An aspartate, flanked by a leucine and a tyrosine, sat in a loop between two helices of our target, a nuclear receptor domain-containing protein from a mollusc. The binder was a 114-residue nanobody, with three variable loops (CDR1 to CDR3) on a framework.

Target sequence: MATDIVTAERPVNCKKSDAVCLVCGDRASGKHYGVLSCDGCRGFFKRSIRRNLDYVCKESGACVVDIARRNQCQACRFRKCLDMKMNKDGE

Starting nanobody: QVQLVESGGGLVQAEGSLRLSCLVSGDISSFFSLGWYRQAPGKQREFVARILPHDYINYADSVRGRFTISKDNSKKTLYLQMGSLQPEDTAVYYCRLIDSGPYWGQGTQVTVSS

Predicted structure:
């Protein structure tokens, strides 16, 4: 049954699966590099900065980054990681 | 269209210093990432340093602690301050606009004598 009053802004316990990745909207596994993120975006950001990987956007720098499309443009995914303030000094 | 022009290269003795500059011109409204790369004779071009959005900076391990990347947005200029130079730093250094396409400068030669 749809009951909107139970899951909204109540300070009660949140389901662990309710946390969403600020980069792509997938289920977040926790805070990584200072930002609530999924394991996929965690690993992607880690590789990007550890290996100093460069990405080129084939479009106009505004590709959609969501679960279905996050692997279609690595440049825009990395850009969104940075826009959400992921950085290696964040805990 | 974007143009990148490097300058500041030259001949310097080991342990010396040089400052490279890269003037960025043209329509850059969608770019946010600038970097330095280098290519020694007979080797592939390699990453040196980059500035990413929100001034996040990466260095190659071989230059960390010796080189400093910076930029001046009002002058549209990217800098590479190179210190403690060694003969293995000898290369053509290239400036690159990274994430809006593979825009490269023509390169500036850095030669470090022992």
């Amino acid at each position: 049954m749809a009951t909107d009053i139970v899951t909204a802004e109540r300070p009660v316990n949140c389901k662990k699966s309710d946390a969403v990745c600020l980069v792509c909207g997938d289920r977040a596994s926790g805070k990584h590099y200072g930002v609530l993120s999924c394991d996929g975006c965690r690993g992607f950001f880690k590789r990007s900065i550890r290996r100093n990987l460069d990405y080129v956007c084939k479009e106009s720098g505004a590709c959609v980054v969501d679960i279905a499309r996050r692997n279609q443009c690595q440049a825009c995914r990395f850009r969104k990681c940075l826009d959400m303030k992921m950085n290696k000094d964040g805990e | 269209q974007v143009q990148l022009v490097e300058s500041g290269g030259g001949l310097v003795q080991a342990e010396g210093s040089l400052r490279l500059s890269c003037l960025v011109s043209g329509d850059i409204s969608s770019f946010f990432s600038l970097g330095w790369y280098r290519q020694a004779p007979g080797k592939q071009r390699e990453f040196v340093a980059r500035i990413l959005p929100h001034d996040y900076i990466n260095y190659a391990d071989s230059v960390r602690g010796r080189f400093t990347i910076s930029k001046d947005n009002s002058k549209k200029t990217l800098y590479l301050q190179m210190g403690s130079l060694q003969p293995e730093d000898t290369a053509v250094y290239y400036c690159r606009l990274i994430d809006s396409g593979p825009y490269w400068g023509q390169g500036t030669q850095v030669t470090v004598s022992s």

Every structure and outcome here was computed, and none was tested at the bench. Residues are numbered sequentially along each chain, not by an antibody scheme, and all swaps were in the nanobody.

## Trial 1

The first swaps were S30R in CDR1, with R50M and N58S in CDR2. The starting design had no reliable pose, so the old residues had no assignable partners. The variant was predicted to engage the target less tightly than the start. It also lacked a reliable pose, leaving the drop unexplained.

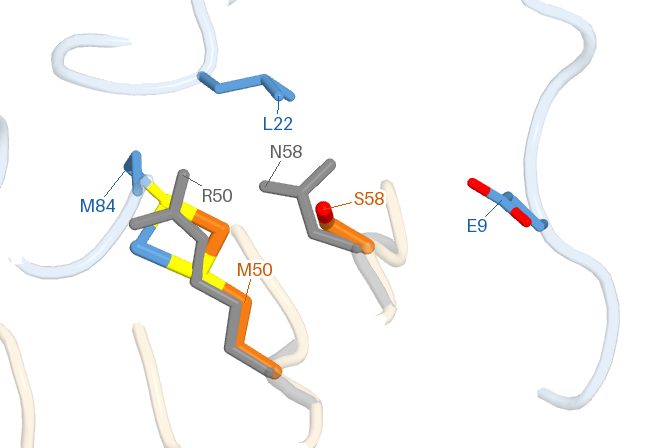
R50M and N58S in an overlay near target Glu9, Leu22 and Met84, with old side chains gray, new ones orange and target residues blue. Only one of the repeated predictions is pictured each time, with dashes for its possible hydrogen bonds; the description keeps to bonds found in a majority of the models.

## Trial 2

R50Y and the CDR3 swap P102G were made on the starting design, again without known contacts. With these in place, the binder underperformed the start in the prediction. No dependable pose emerged to show why.

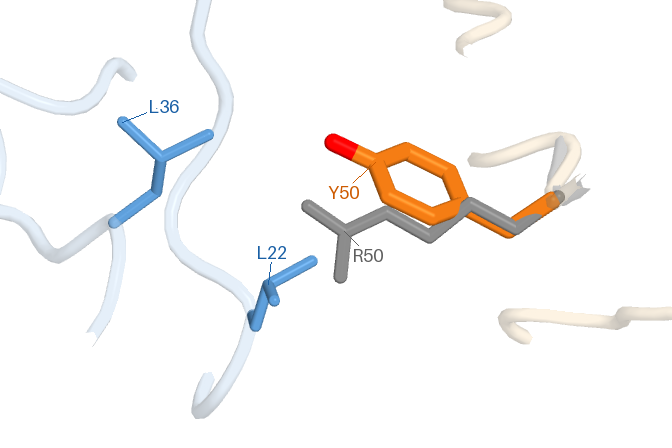
R50Y in an overlay near target Leu22 and Leu36.

## Trial 3

F32E in CDR1 joined R96H and D99F in CDR3, all at positions without established partners. These presumably made the binder inferior to the start, which remained the best design so far. Its placement stayed too uncertain to interpret.

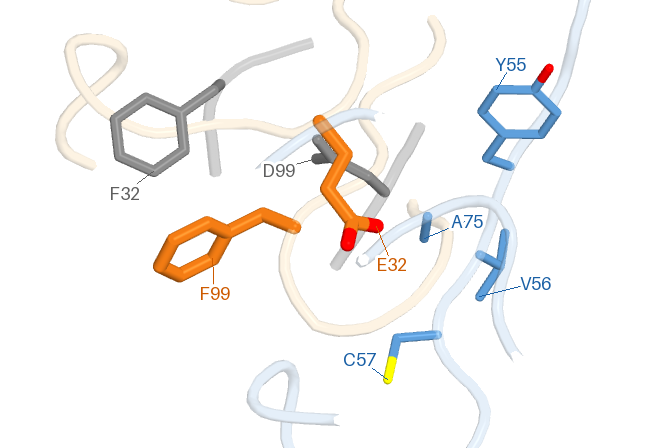
F32E and D99F in an overlay near target Tyr55, Val56, Cys57 and Ala75.

## Trial 4

D99I and S100R replaced neighbouring CDR3 residues, neither yet placed against the target. The pair improved predicted binding and was carried forward. A credible pose appeared, yet Ile99 made no steady contact and Arg100 only grazed the target's Val56 and Cys57. Contacts this faint did not explain the gain.

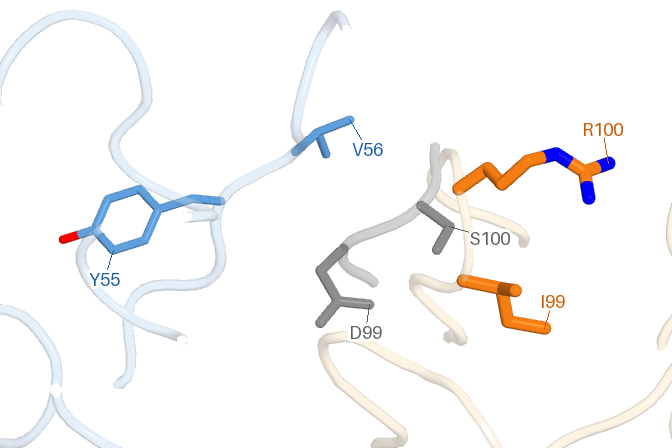
S100R and D99I near target Tyr55 and Val56.

## Trial 5

F32Q came with R50M. Phe32 had rested on the target's Gly61, Ala75 and Arg79. Arg50 had formed a salt bridge with target Asp54, hydrogen-bonded to the target backbone at Ser48 and Leu53, and leaned on its Asn52 and Phe78.

The swaps made for a far worse predicted binder, with no reliable pose. Methionine lacks arginine's charge and hydrogen-bond donors, a plausible cause, though the polar Gln32 may have contributed.

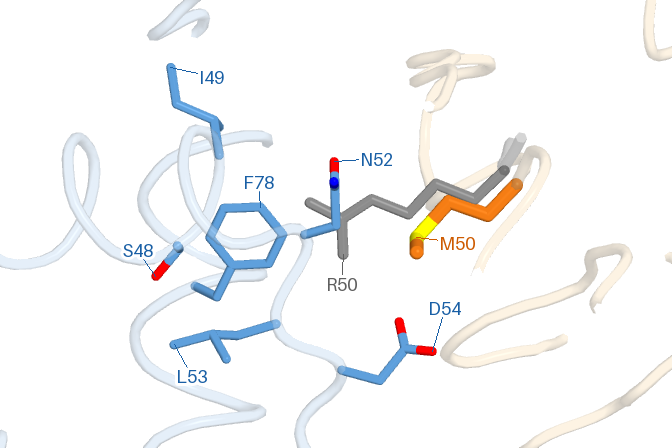
R50M near target Ser48, Asn52, Leu53, Asp54 and Phe78.

## Trial 6

L52F and P53Y altered CDR2, where Leu52 had lain against the target's Phe78 and Leu82, and Pro53 against its Arg79 and Leu82. The binder likely ranked far below the best design so far. The pose became uncertain, perhaps because two aromatic rings were too bulky against that helix.

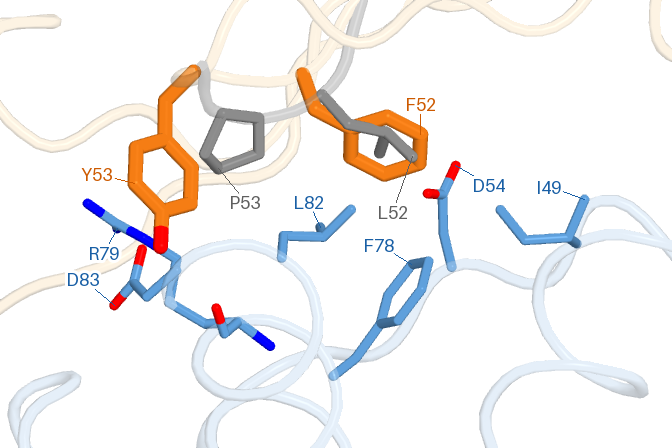
L52F and P53Y overlaid on the earlier pose, near target Phe78, Arg79 and Leu82.

## Trial 7

This trial combined P53L, N58Q and I99D. Pro53 had touched target Arg79 and Leu82, Asn58 had just brushed target Ile49 and Asn52, and Ile99 had no steady partner. The variant was predicted to engage the target more tightly and became the best design so far.

The new Leu53 kept proline's partners, and Asp99 had no steady contact. Gln58 packed against target Ile49 and hydrogen-bonded to its backbone and to target Asn52. Elsewhere, Phe32 traded target Gly61 for Phe78, while Ser33 and Arg50 lost hydrogen bonds to target Asp54 and Ser48, respectively. Glutamine's extra reach may have helped, but it was not tested alone.

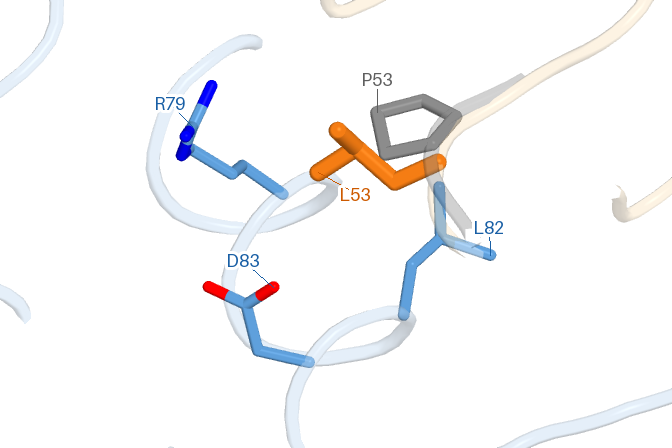
P53L near target Arg79, Leu82 and Asp83.

## Trial 8

F32L was paired with P102D. Phe32 had sat on the target's Phe78 and Arg79, and Pro102 on its Val56. In the prediction, the binder far outperformed the best design so far, and both swaps were kept.

Leu32 settled against target Ala75 and Arg79, while Asp102 still touched Val56. The nanobody's Arg50 regained its salt bridge to target Asp54, which framework Tyr37 now also contacted, and Tyr56 shifted from target Leu82 to Ile49. The smaller leucine may have let the whole face seat better, although removing the proline could also have mattered.

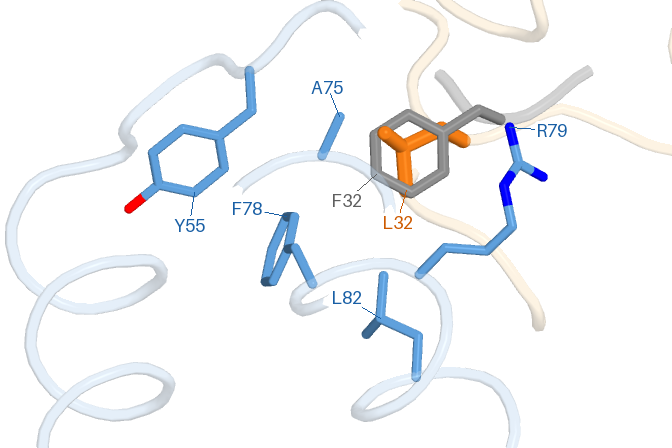
F32L near target Tyr55, Ala75, Phe78 and Arg79.

## Trial 9

L32F was combined with R50H. Leu32 had contacted target Ala75 and Arg79, while Arg50 had paired with target Asp54 and bonded to the nearby backbone. These swaps presumably left the binder far inferior to the best design so far, and no reliable pose remained. Phe32 had been compatible with a pose earlier, so suspicion fell more on the short, mostly neutral histidine.

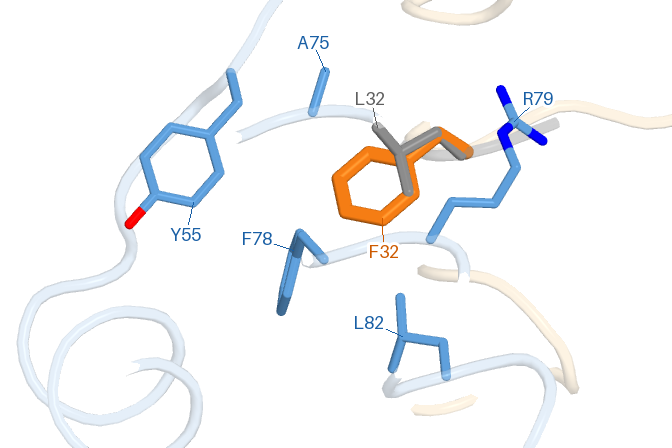
L32F overlaid on the earlier pose, near target Ala75, Phe78 and Arg79.

## Trial 10

Next came R50W, L53K and R100Q. Arg50 had held target Asp54, the nanobody's Leu53 had covered target Leu82, and Arg100 had skimmed the target's Cys57, Ser60 to Ala62 and Arg79. Predicted binding weakened greatly, and the pose was lost. Tryptophan could not supply the salt bridge, and lysine probably suited the hydrophobic Leu82 poorly.

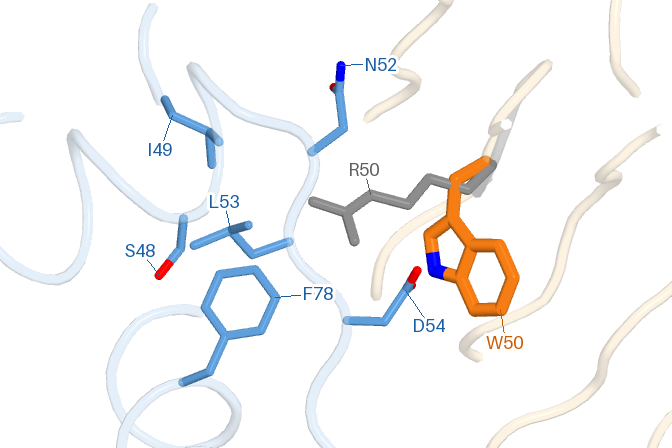
R50W overlaid on the earlier pose, near target Ser48, Leu53 and Asp54.

## Trial 11

S33N changed a CDR1 serine at the edge of target Asp54, and L52F changed the leucine on target Phe78 and Leu82. Together they made for a much worse modelled binder, without a dependable pose. Phe52 had now appeared in two such variants, suggesting limited room there, though it never came alone.

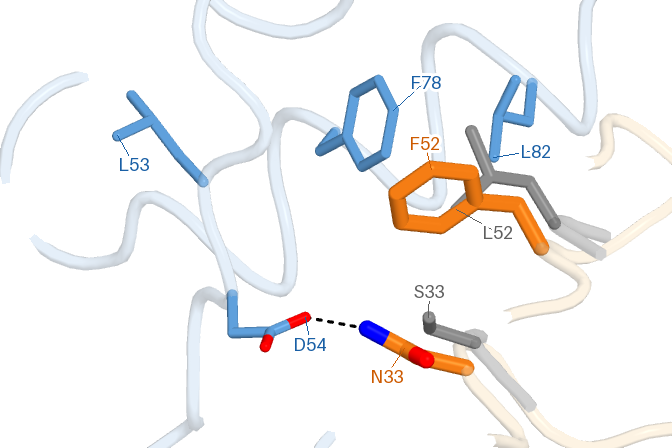
L52F and S33N near target Asp54, Phe78 and Leu82.

## Trial 12

F31M, L52E and Y56R came together. Phe31 had grazed target Arg79, and Leu52 had covered target Phe78 and Leu82. Tyr56 had lain on the target's Ile49 and Asn87 and hydrogen-bonded to its Lys88 backbone. The binder likely ranked far below the best design so far. It had no trustworthy pose, plausibly because charges now faced hydrophobic surface.

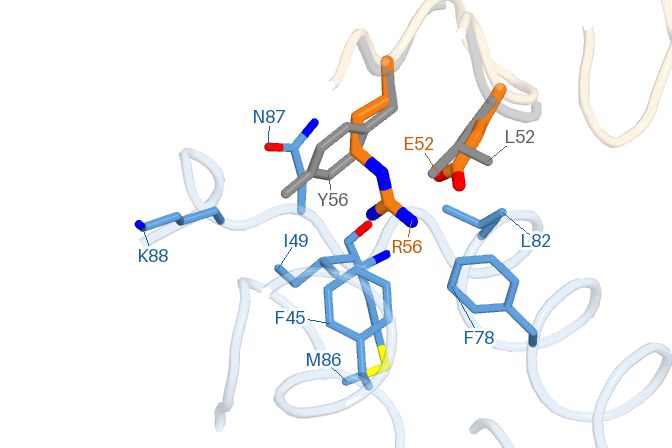
Y56R and L52E overlaid on the earlier pose, near target Ile49, Phe78, Leu82 and Asn87.

## Trial 13

L53F was tried with D99Y. The nanobody's Leu53 had touched target Leu82, and Asp99 by now formed a salt bridge and a backbone hydrogen bond with target Arg79. The variant was expected to engage the target far less tightly than the best design so far.

It did keep a pose. Phe53 spread across target Arg79, Leu82 and Asp83, and Phe31 gained a backbone hydrogen bond to Arg79, but Tyr99 scarcely reached that arginine. The added contacts apparently did not make up for the lost charge pair, or the larger ring fitted poorly.

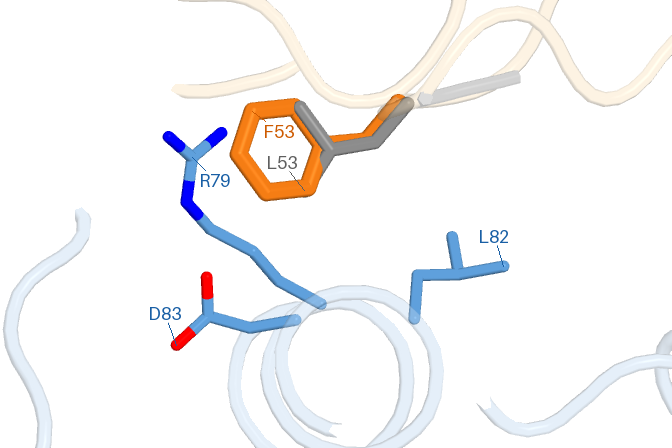
L53F near target Arg79, Leu82 and Asp83.

## Trial 14

L32P, L52I and D102S altered all three loops. Leu32 had met target Ala75 and Arg79, Leu52 target Phe78 and Leu82, and Asp102 target Val56. In the model, the binder badly underperformed the best design so far and had no secure pose. Proline may have distorted CDR1, or isoleucine's branching may have spoiled the fit against the helix.

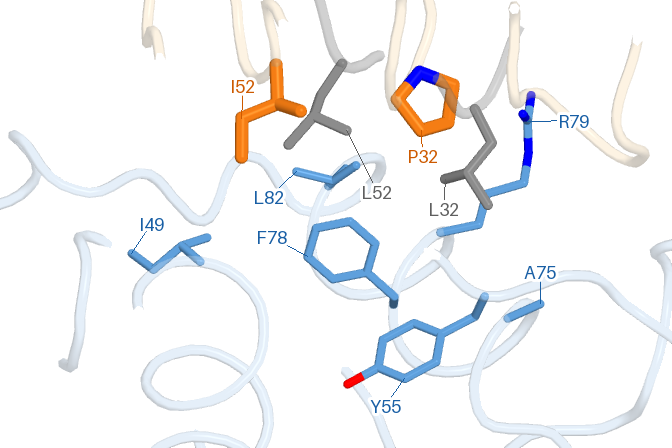
L32P and L52I near target Ala75, Phe78, Arg79 and Leu82.

## Trial 15

Q58S, I98K and R100E were introduced together. Gln58 had bonded to target Ile49 and Asn52, Ile98 had rested on target Asp54 and Val56, and Arg100 had made only glancing contacts. The set presumably made the binder far inferior, and its pose was unreliable. Serine probably lacked glutamine's reach, while lysine put a charge beside the target's valine.

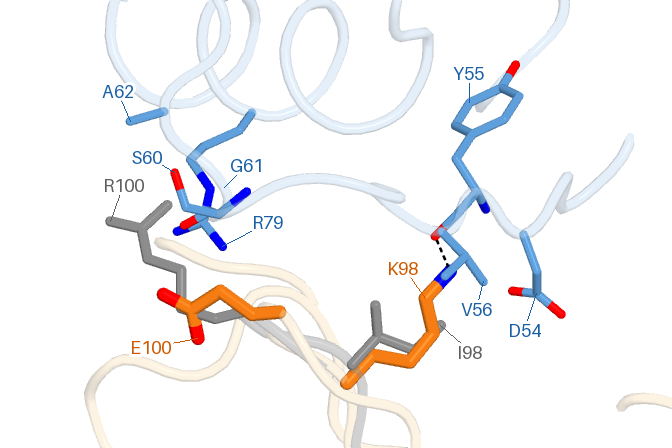
R100E and I98K near target Asp54, Val56, Ser60 and Arg79.

## Trial 16

R50Y was paired with R100Q, replacing the arginine bound to target Asp54 and the one skimming the target's Ser60 region. Predicted binding weakened sharply, with no convincing pose. Arg100 had touched so little that losing Arg50 seemed the likelier cause.

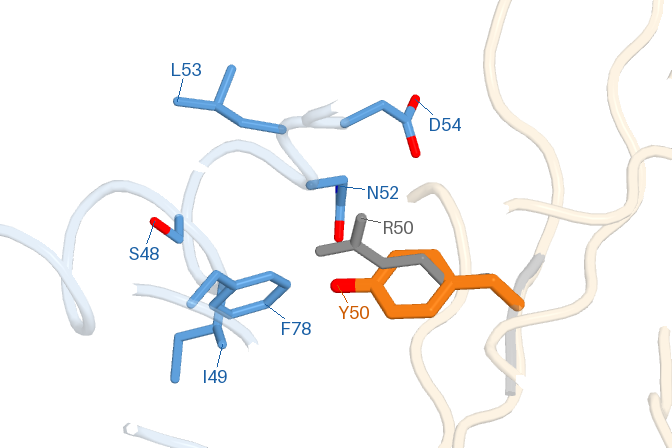
R50Y overlaid on the earlier pose, near target Ser48, Leu53 and Asp54.

## Trial 17

R50Y now came with Y56A. Arg50 had gripped the target's Asp54 loop, and Tyr56 had spanned its Ile49, Asn87 and Lys88. The swaps made for a far worse predicted binder, again without a reliable pose. Alanine could not fill the ring's space, which probably compounded the loss of the salt bridge.

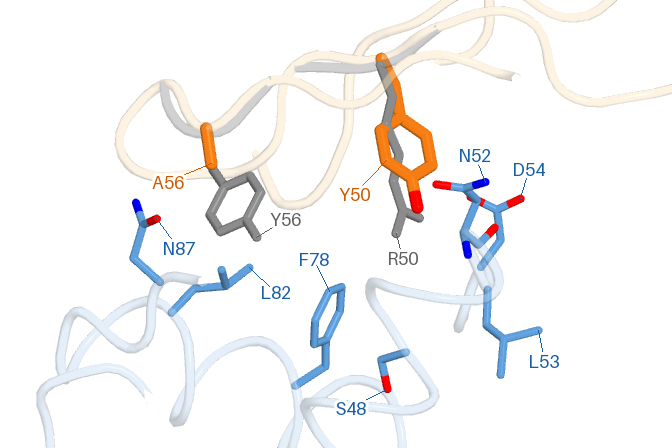
R50Y and Y56A overlaid on the earlier pose, near target Asp54, Phe78 and Asn87.

## Trial 18

L32R was combined with H54Y. Leu32 had packed against target Ala75 and Arg79, while the nanobody's His54 had hydrogen-bonded to target Asp83 and touched its Lys85. The binder likely ranked far below the best design so far, and the pose was lost. Arg32 may have been repelled by target Arg79, and tyrosine may have been too long to preserve histidine's bond.

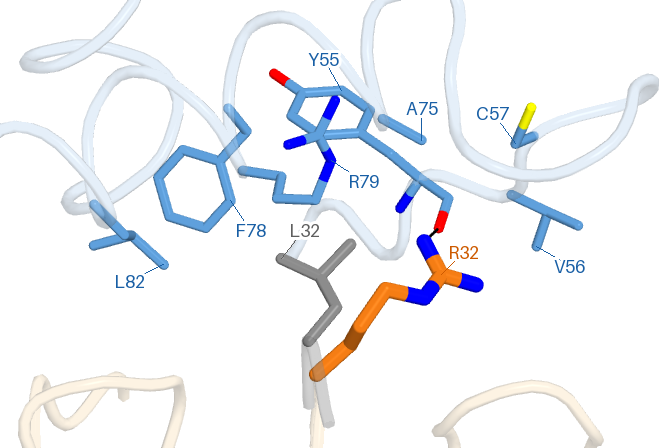
L32R near target Ala75, Phe78 and Arg79.

## What the predictions favor

The overall best came from trial 8, carrying F32L, P53L, N58Q, S100R and P102D, with position 99 back to aspartate. It had a confidently modelled interface and was predicted to bind far better than the start.

Final nanobody: QVQLVESGGGLVQAEGSLRLSCLVSGDISSFLSLGWYRQAPGKQREFVARILLHDYIQYADSVRGRFTISKDNSKKTLYLQMGSLQPEDTAVYYCRLIDRGDYWGQGTQVTVSS

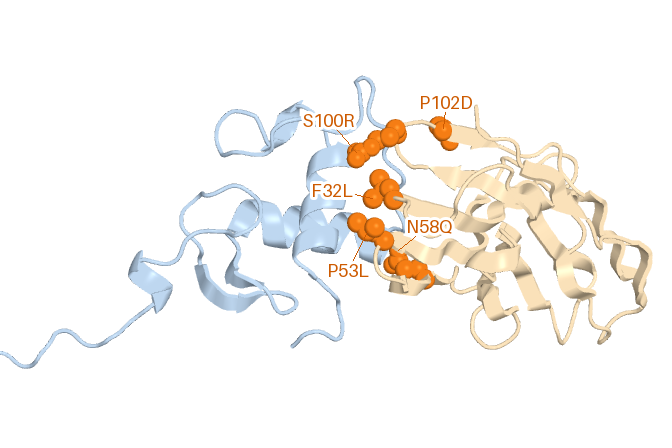
The final complex, with the target pale blue, the binder pale orange and side chains that differ from the start as orange spheres.

The predictions favored surrounding the target's Asp54 with complementary groups: salt bridges from nanobody Arg50 and Arg96, a hydrogen bond from Tyr37, and packing from Ile98. Arg50 also bonded to the target backbone, and every variant replacing it fared worse, though always alongside other swaps.

Along the target helix from Ala75 to Asp83, the models preferred medium-sized hydrophobic side chains, namely leucines at binder positions 32, 52 and 53, edged by Asp99 against target Arg79 and His54 against target Asp83. Around target Ile49, they favored the ring of Tyr56 and the long, polar Gln58.

Because swaps always came in groups, each preference remains an inference. On that evidence, the predictions argued against removing Arg50 or the final design's Asp99, shortening residues 56 or 58, and putting charges or bulky rings in place of the three leucines.